Stepwise mutation of an antibody Fv against a DUF5615 domain-containing protein

The target was a DUF5615 domain-containing protein from Nostocales, possibly a single domain of it: MKIILDENLPRALKVYLSAYEVTTVQEQGWAGVKNGELMARIDGVYDVFITSDKNLKYQQNLTGRTIAIIELPTNRLKLLETITDKILAEVESISLGMYVQVSL

The starting Fv, numbered sequentially along its heavy (H:) and light (L:) chains, with unprefixed residues belonging to the target: VH: EVQLVESGGGLVQPGGSLRLSCAASGFTLSKYKISWVRQAPGKGLEWVSLISPVGTTYYADSVKGRFIISRDNSKNTLYLQMNSLRAEDTAVYYCARSERLTGFDVWGQGTTVTVSS VL: DIQLTQSPSFLSASVGDRVTITCRASQGSGNDLAWYQQKPGKAPKLLIYGASYLQSGVPSRFSGSGSGTEFKLTISSLQPEDFATYYCQQKGPNLTYTFGQGTRLEIK

Structure prediction before any mutation:
């Protein structure tokens, strides 16, 4: 399973996800890429996209895509550290093409 | 080259124990969901157990409480400890990898377990 | 647990035929359905994942369709190497898996 983190997420989140193969939009050289183009680049290449962009589901037609999306409630590391078990549980159980929101 | 190679099969009496091994090469085992799948002679496929990257384990009801899946990340190897073996556990045992939230894309060649008195 | 029932259990066909195998789930659990081909003495080979996506290296004559509780594997023009046993598989909730009982496809 290959996970890619959106550029606005704290890079330290990779440490909490270290059981998986994790990269970032920045590590791929895709900083600043718009959501439509980003979805086209990651679909079929990565399995899970993790973002805090709450507008993604309204902006993008996700029908027919294999990429699974986890929407986090915040990009603030201290808050994310309180829900790392929730994030890991969603990564373990998420299905092809699903969109899942995680709450605090 | 991505590979899975099972070993440790053999003949065992009912009530006995056996440990199967699955050596992975060409990829890091602990980064994937890895399953054991078995096939009794002349029968279909039966999923047995899975271990996730975070180490969570899952079992079919038919083996729950008797079989223990584990891995050794330093050896890149998966294990299946089989206890209280029964005749119906007689099968070829495969290990299989899941990629991309999909079905099992990489399979080993299988190892044969025969439970007989 | 989800039960998967394949139909037919046995199928005899000729090279060039169009073949359809059906997999029915006892309850819907999404489209995480896969199809496998297995030849005697060999490990299964993944053909289709996510109900309809073709695995890399699999010939385009294979296709998958369906959703919910009914799924189909189609071979558009049967080739000599396609005579095998075919299995469907579904990922259930809580990462448990179920296989169909299999469909043996033989040469007529």
């Amino acid at each position: 399973m290959k996970i890619i983190l959106d550029e606005n997420l704290p890079r330290a989140l990779k440490v909490y996800l270290s059981a998986y193969e994790v990269t970032t939009v920045q590590e791929q050289g895709w900083a600043g890429v718009k959501n439509g183009e980003l979805m086209a680049r990651i679909d079929g290449v990565y399995d899970v996209f993790i973002t805090s962009d709450k507008n993604l589901k309204y902006q993008q037609n996700l029908t027919g895509r294999t990429i699974a999306i986890i929407e986090l409630p915040t990009n603030r590391l201290k808050l994310l550290e309180t829900i790392t078990d929730k994030i890991l549980a969603e990564v373990e159980s998420i299905s092809l093409g699903m969109y899942v929101q995680v709450s605090l | 080259e991505v590979q899975l190679v099972e070993s440790g099969g053999g003949l065992v009496q009912p009530g006995g124990s056996l440990r199967l091994s699955c050596a992975a090469s060409g990829f890091t085992l602990s980064k994937y969901k890895i399953s054991w799948v078995r096939q009794a002679p002349g029968k279909g496929l039966e999923w047995v157990s899975l271990i996730s990257p975070v180490g969570t384990t899952y079992y079919a009801d038919s083996v729950k409480g008797r079989f223990i899946i584990s891995r050794d990340n330093s050896k890149n190897t998966l294990y299946l400890q089989m206890n209280s073996l029964r005749a119906e556990d007689t099968a070829v045992y495969y290990c299989a990898r899941s990629e991309r939230l999909t079905g099992f894309d990489v399979w080993g060649q299988g190892t044969t377990v025969t439970v007989s008195s | 647990d989800i039960q998967l029932t394949q139909s037919p259990s046995f199928l005899s066909a000729s090279v060039g035929d169009r073949v359809t195998i059906t997999c029915r789930a006892s309850q819907g659990s999404g489209n995480d359905l896969a199809w496998y081909q297995q030849k005697p003495g060999k490990a299964p080979k993944l053909l289709i994942y996510g109900a309809s996506y073709l695995q890399s290296g699999v010939p385009s004559r294979f296709s998958g369709s369906g959703s919910g509780t009914e799924f189909k594997l189609t071979i558009s023009s049967l080739q000599p190497e396609d005579f095998a046993t075919y299995y469907c598989q579904q990922k259930g909730p809580n990462l448990t898996y179920t296989f169909g009982q299999g469909t043996r496809l033989e040469i007529k």

All structures and binding effects were predicted, and experiments might show otherwise.

The first step, H:T56Q+L:D32G, replaced a threonine hydrogen-bonded to E92 and an aspartate hydrogen-bonded to S95. The variant was a poorer predicted binder than the starting design. It could not be placed reliably on the target, although glycine would have had no side chain to offer S95.

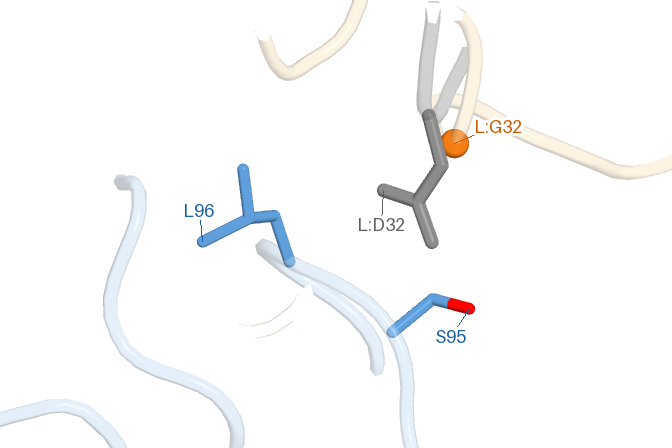
L:D32G near S95 and L96, with the old side chain gray, the new one orange and target residues blue. Dashes in these pictures mark polar contacts in a single prediction; the text follows the consensus of the predictions, so the two can differ.

In H:P53Y+H:T102S, the proline had rested against A19 and Y20, while the threonine had no lasting contact. The modelled interface deteriorated sharply, and no dependable binding arrangement emerged. Tyrosine may have been too bulky for the site, or CDR-H2 may have needed proline's rigidity.

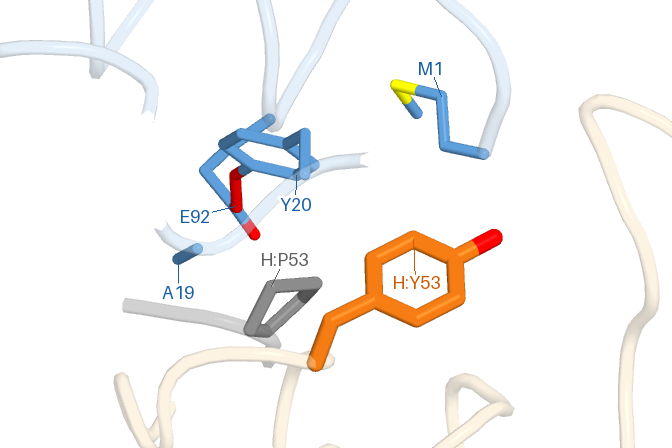
H:P53Y near M1, A19, Y20 and E92.

Next came L:N31Y+L:Y53R+L:P93R. Only L:Y53 had engaged the target, lying against T66 and hydrogen-bonding to the G64 backbone. The combination was predicted to improve binding and became the running best. L:R53 formed salt bridges with D43 and D47 and a hydrogen bond to T66, L:Y31 covered T66, L96 and G97, and L:R93 met M98. Charge pairing and broader packing probably both helped, though their shares could not be separated.

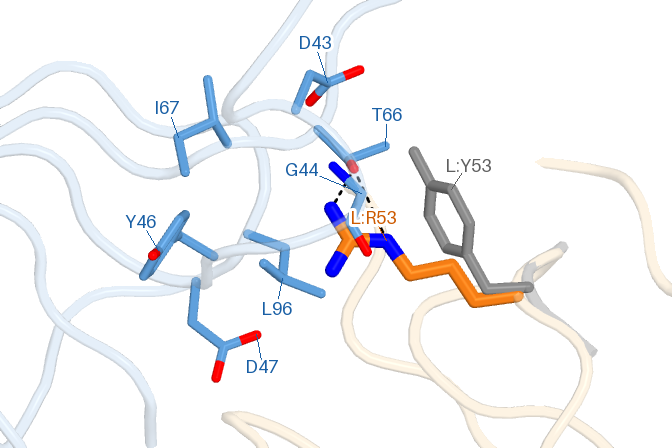
L:Y53R near D43, G44, D47, T66 and L96, with the old binder overlaid on the new pose.

H:K33R+H:V54L changed a lysine bonded to the E92 backbone and a valine touching Y20. This was a better predicted binder, and both mutations were carried forward. Arginine preserved the hydrogen bond, while leucine reached L88 and E92 as well as Y20. Fuller coverage of this hydrophobic patch plausibly outweighed the loss of the salt bridge between L:R53 and D47.

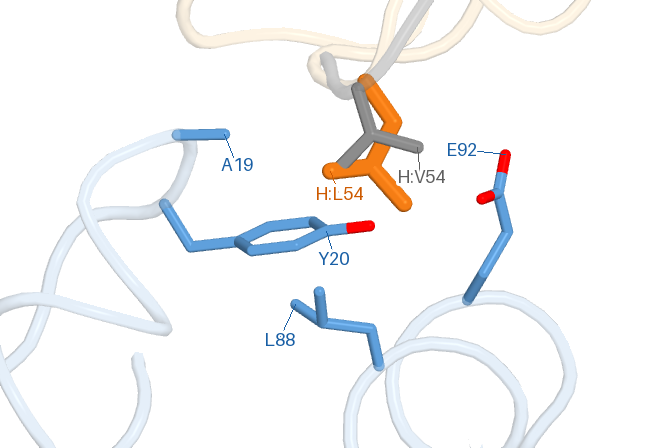
H:V54L near A19, Y20, L88 and E92.

The fifth step, H:R100L+H:L101K, altered CDR-H3. The arginine had paired with D47 and bonded to the G44 and V45 backbones, and the leucine had packed against M1, D47, V48 and L96. The modelled interface deteriorated. H:L100 lay against D47, I94 and S95, H:K101 bonded to the G44 backbone, and H:E99 lost its backbone bond to M1 and sat near the like-charged D47. Charge and hydrophobic bulk apparently fitted better in their original order.

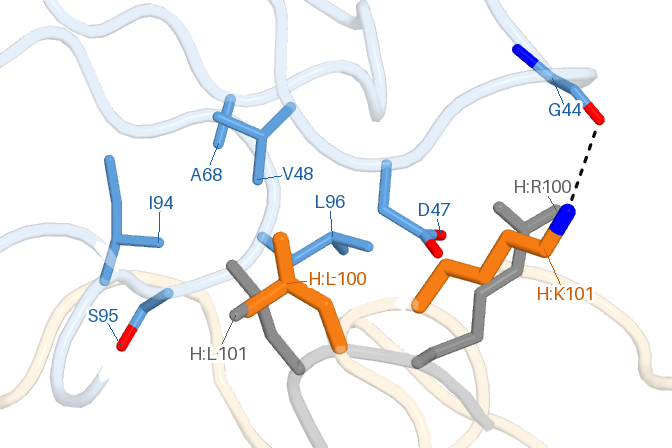
H:R100L+H:L101K near G44, D47, I94, S95 and L96, with the old binder overlaid on the new pose.

L:G30M+L:Y31K replaced a glycine that grazed L96 and a tyrosine that spanned T66, L96 and G97 and bonded to the G64 backbone. Predicted binding was essentially unchanged, and the running best stood. Lysine touched only G64, but methionine packed against S95 and M98, perhaps offsetting that loss.

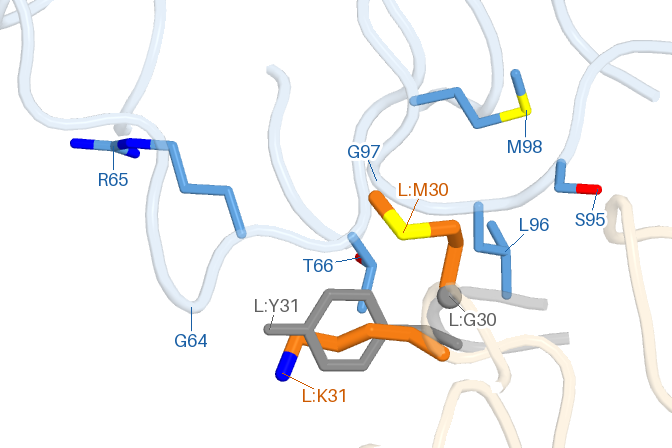
L:G30M+L:Y31K near G64, T66, S95, L96 and M98.

H:S52R+H:Y58R removed two hydroxyl groups, each hydrogen-bonded to E92. The result was a much poorer predicted binder, with no trustworthy placement on the target. Although arginine complements glutamate in charge, two long cations may have crowded a site suited to neutral donors.

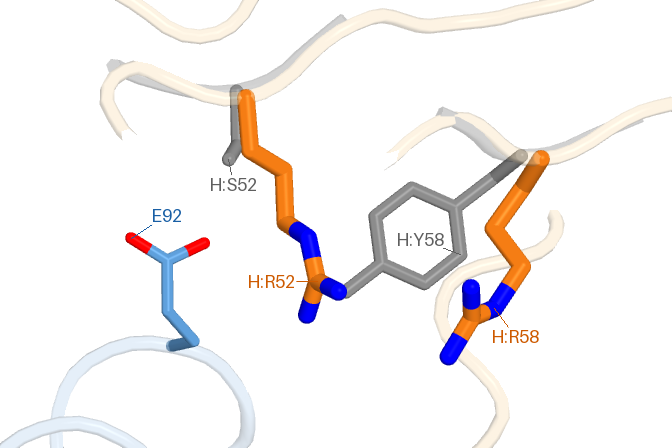
H:S52R+H:Y58R near E92.

In H:L54V+L:D32N, the leucine had contacted Y20, L88 and E92, and the aspartate had bonded to S95 and the L96 backbone. The pair was predicted to impair binding. Valine fell short of L88, asparagine kept the L96 bond but not the one to S95, and L:Y31 slipped off L96 and G97. Either mutation could have been responsible.

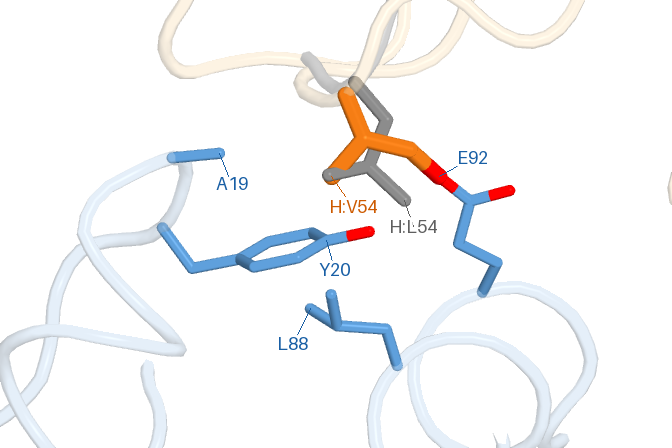
H:L54V near A19, Y20, L88 and E92.

H:L54P+L:Y49N changed the same leucine, together with a framework tyrosine that only brushed G44. The modelled interface deteriorated markedly. Proline touched A19, Y20 and E92 but missed L88, and asparagine made no stable contact. Hydrogen bonds from H:K31, H:E99 and H:R100 to the target backbone also vanished, suggesting a disturbance beyond the mutated sites.

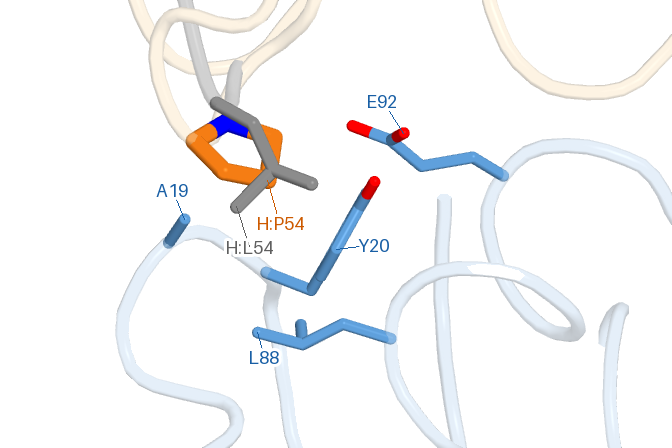
H:L54P near A19, Y20, L88 and E92.

The tenth step was H:S30G+H:Y58K+L:D32E. The serine had skimmed A19, the tyrosine had bonded to E92, and the aspartate to S95 and L96. This variant was a poorer predicted binder. Neither glycine nor lysine held a contact, glutamate touched S95 without either hydrogen bond, and L:R53 lost its salt bridge to D43. These polar contacts seemed to depend on geometry more than on charge alone.

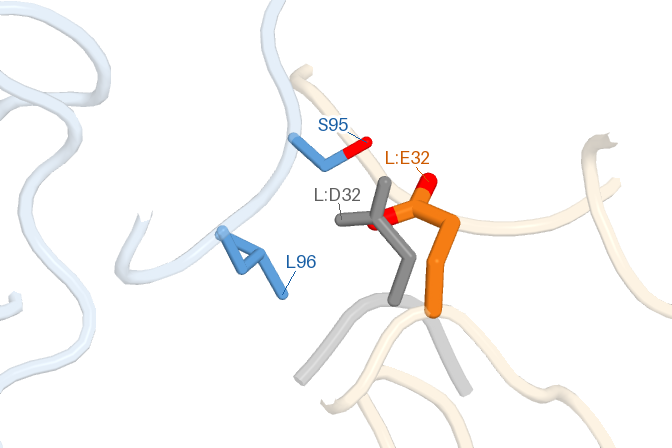
L:D32E near S95 and L96.

H:T56N+H:S98G replaced a threonine that by now scarcely reached E92 and a serine with no persistent contact. The modelled interface improved, making this the running best. Asparagine packed against E92 and hydrogen-bonded to it, a plausible source of the gain. Glycine remained out of contact, although an effect on CDR-H3 shape could not be excluded.

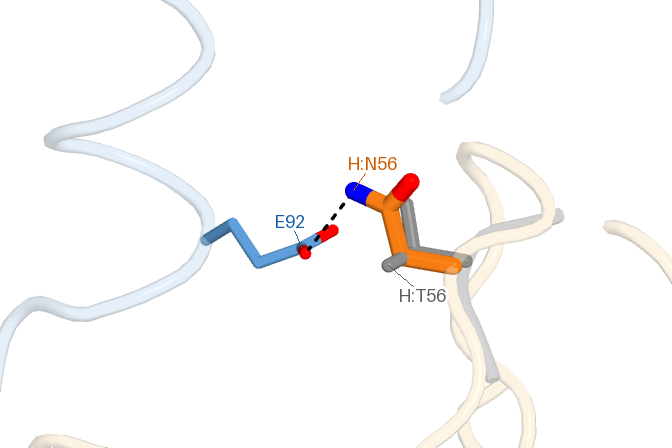
H:T56N near E92.

H:K31H+H:R33N+L:K91R changed residues bonded to the S18 backbone, the E92 backbone and S95, respectively. Together the mutations were predicted to impair binding. Histidine lay against E21, asparagine lost touch with the target, and arginine bonded to the I94 backbone instead. The shorter heavy-chain residues probably could not reach the former partners.

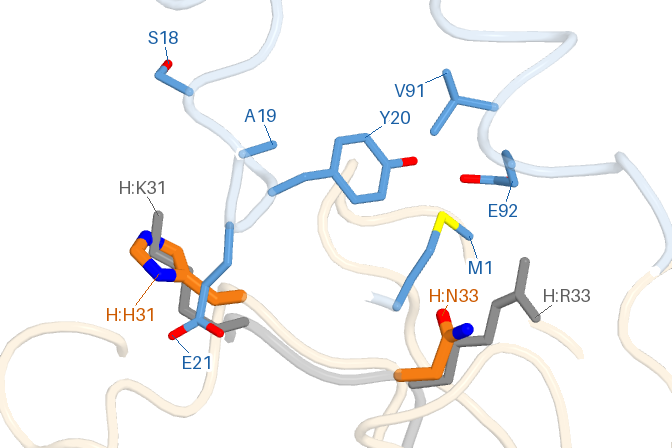
H:K31H+H:R33N near S18, E21 and E92.

H:R100L+H:L101K was then applied to the updated running best, where the arginine paired with D47 and bonded to V45, and the leucine contacted M1, D47, S95 and L96. It gave a far poorer predicted binder. H:L100 again met D47, I94 and S95, and H:K101 bonded to G44 while touching D47 and L96. The lysine did not restore the missing salt bridge, and H:E99 again lost M1 and neighboured D47, which likely added to the cost.

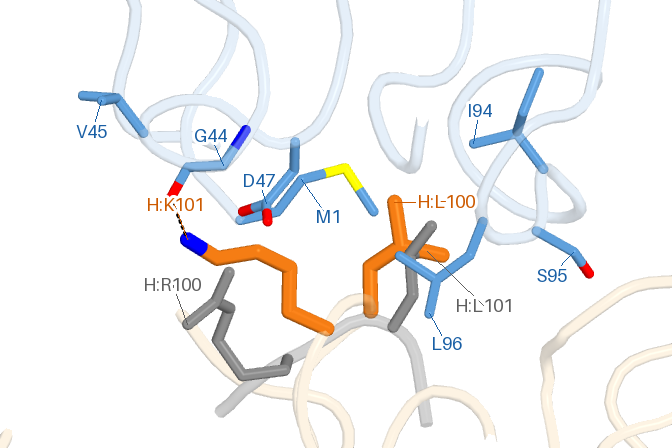
H:R100L+H:L101K near M1, G44, V45, D47 and L96, with the old binder overlaid on the new pose.

H:I34M+H:R100L combined a mutation at a non-contacting isoleucine with removal of the arginine paired with D47. The modelled interface deteriorated. Methionine made no contact, and H:L100 moved to M1 and Y20. As in both earlier variants lacking H:R100, H:E99 lost its bond to M1 and lay near D47, suggesting that the arginine both positioned the loop and buffered these acids.

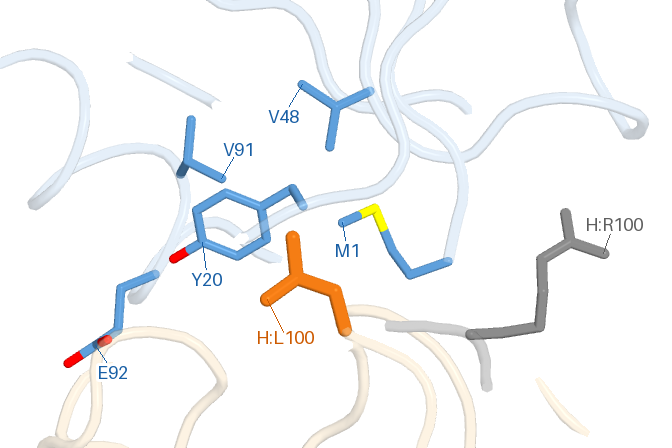
H:R100L near M1, Y20 and V48, with the old binder overlaid on the new pose.

H:L101K+L:G92S replaced the leucine seated against M1, D47, S95 and L96, along with a glycine that had no regular target partner. This was predicted to impair binding severely. Lysine retained only L96, and serine gained nothing. All three variants with H:K101 had fared worse, consistent with a preference for a hydrophobic side chain, although that mutation was never tested alone.

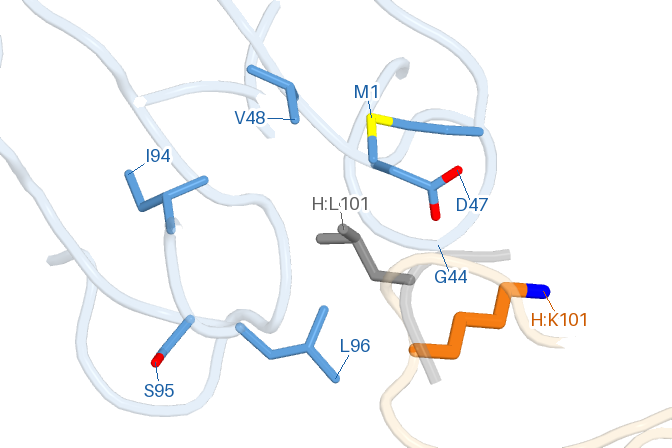
H:L101K near M1, D47, S95 and L96.

H:R33Q+H:L54V altered the arginine bonded to the E92 backbone and the leucine spanning Y20, L88 and E92. The variant was a much poorer predicted binder. Glutamine made only glancing contact with E92, valine kept Y20 alone, and H:R100 lost its bond to V45. Shortening both side chains probably loosened the hold around E92.

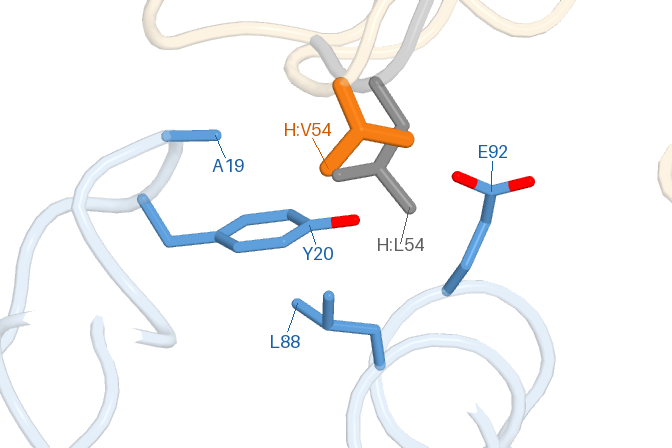
H:L54V near A19, Y20, L88 and E92.

The best design overall came from the eleventh step and carried H:K33R+H:V54L+H:T56N+H:S98G+L:N31Y+L:Y53R+L:P93R. It was a far better predicted binder than the start, with moderate confidence in its modelled interface: VH: EVQLVESGGGLVQPGGSLRLSCAASGFTLSKYRISWVRQAPGKGLEWVSLISPLGNTYYADSVKGRFIISRDNSKNTLYLQMNSLRAEDTAVYYCARGERLTGFDVWGQGTTVTVSS VL: DIQLTQSPSFLSASVGDRVTITCRASQGSGYDLAWYQQKPGKAPKLLIYGASRLQSGVPSRFSGSGSGTEFKLTISSLQPEDFATYYCQQKGRNLTYTFGQGTRLEIK

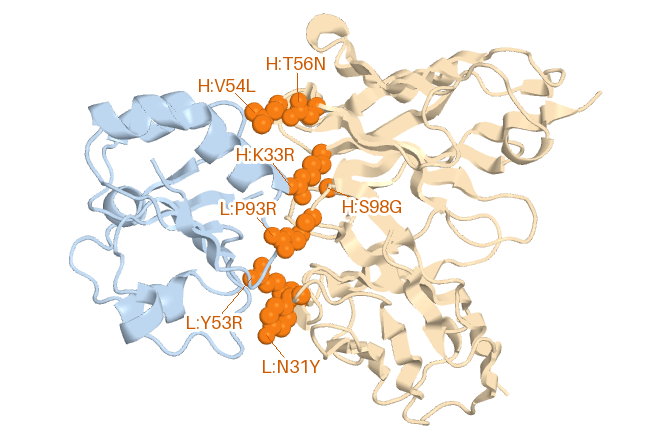
The final complex, with the target pale blue, the binder pale orange and side chains differing from the start as orange spheres.

The predictions favored surrounding E92 with neutral hydrogen-bond donors, namely H:S52, H:N56 and H:Y58, while long basic residues at H:31 and H:33 reached the S18 and E92 backbones. The neighbouring hydrophobic surface suited proline at H:53 and a leucine at H:54 long enough to touch L88. The acidic D43 and D47 were best met by arginines at L:53 and H:100, with leucine beside the latter at H:101. Along S95 to M98, the favored design used L:D32 and L:K91 for hydrogen bonds and L:Y31 and L:R93 for packing, though L:31 tolerated lysine when accompanied by L:M30.

Since mutations always came in groups, the individual preferences remained inferences. On that basis, the predictions argued against bulk at H:53, cations at H:52, H:58 or H:101, shorter side chains at H:33 or H:54, and replacing H:R100 or L:D32.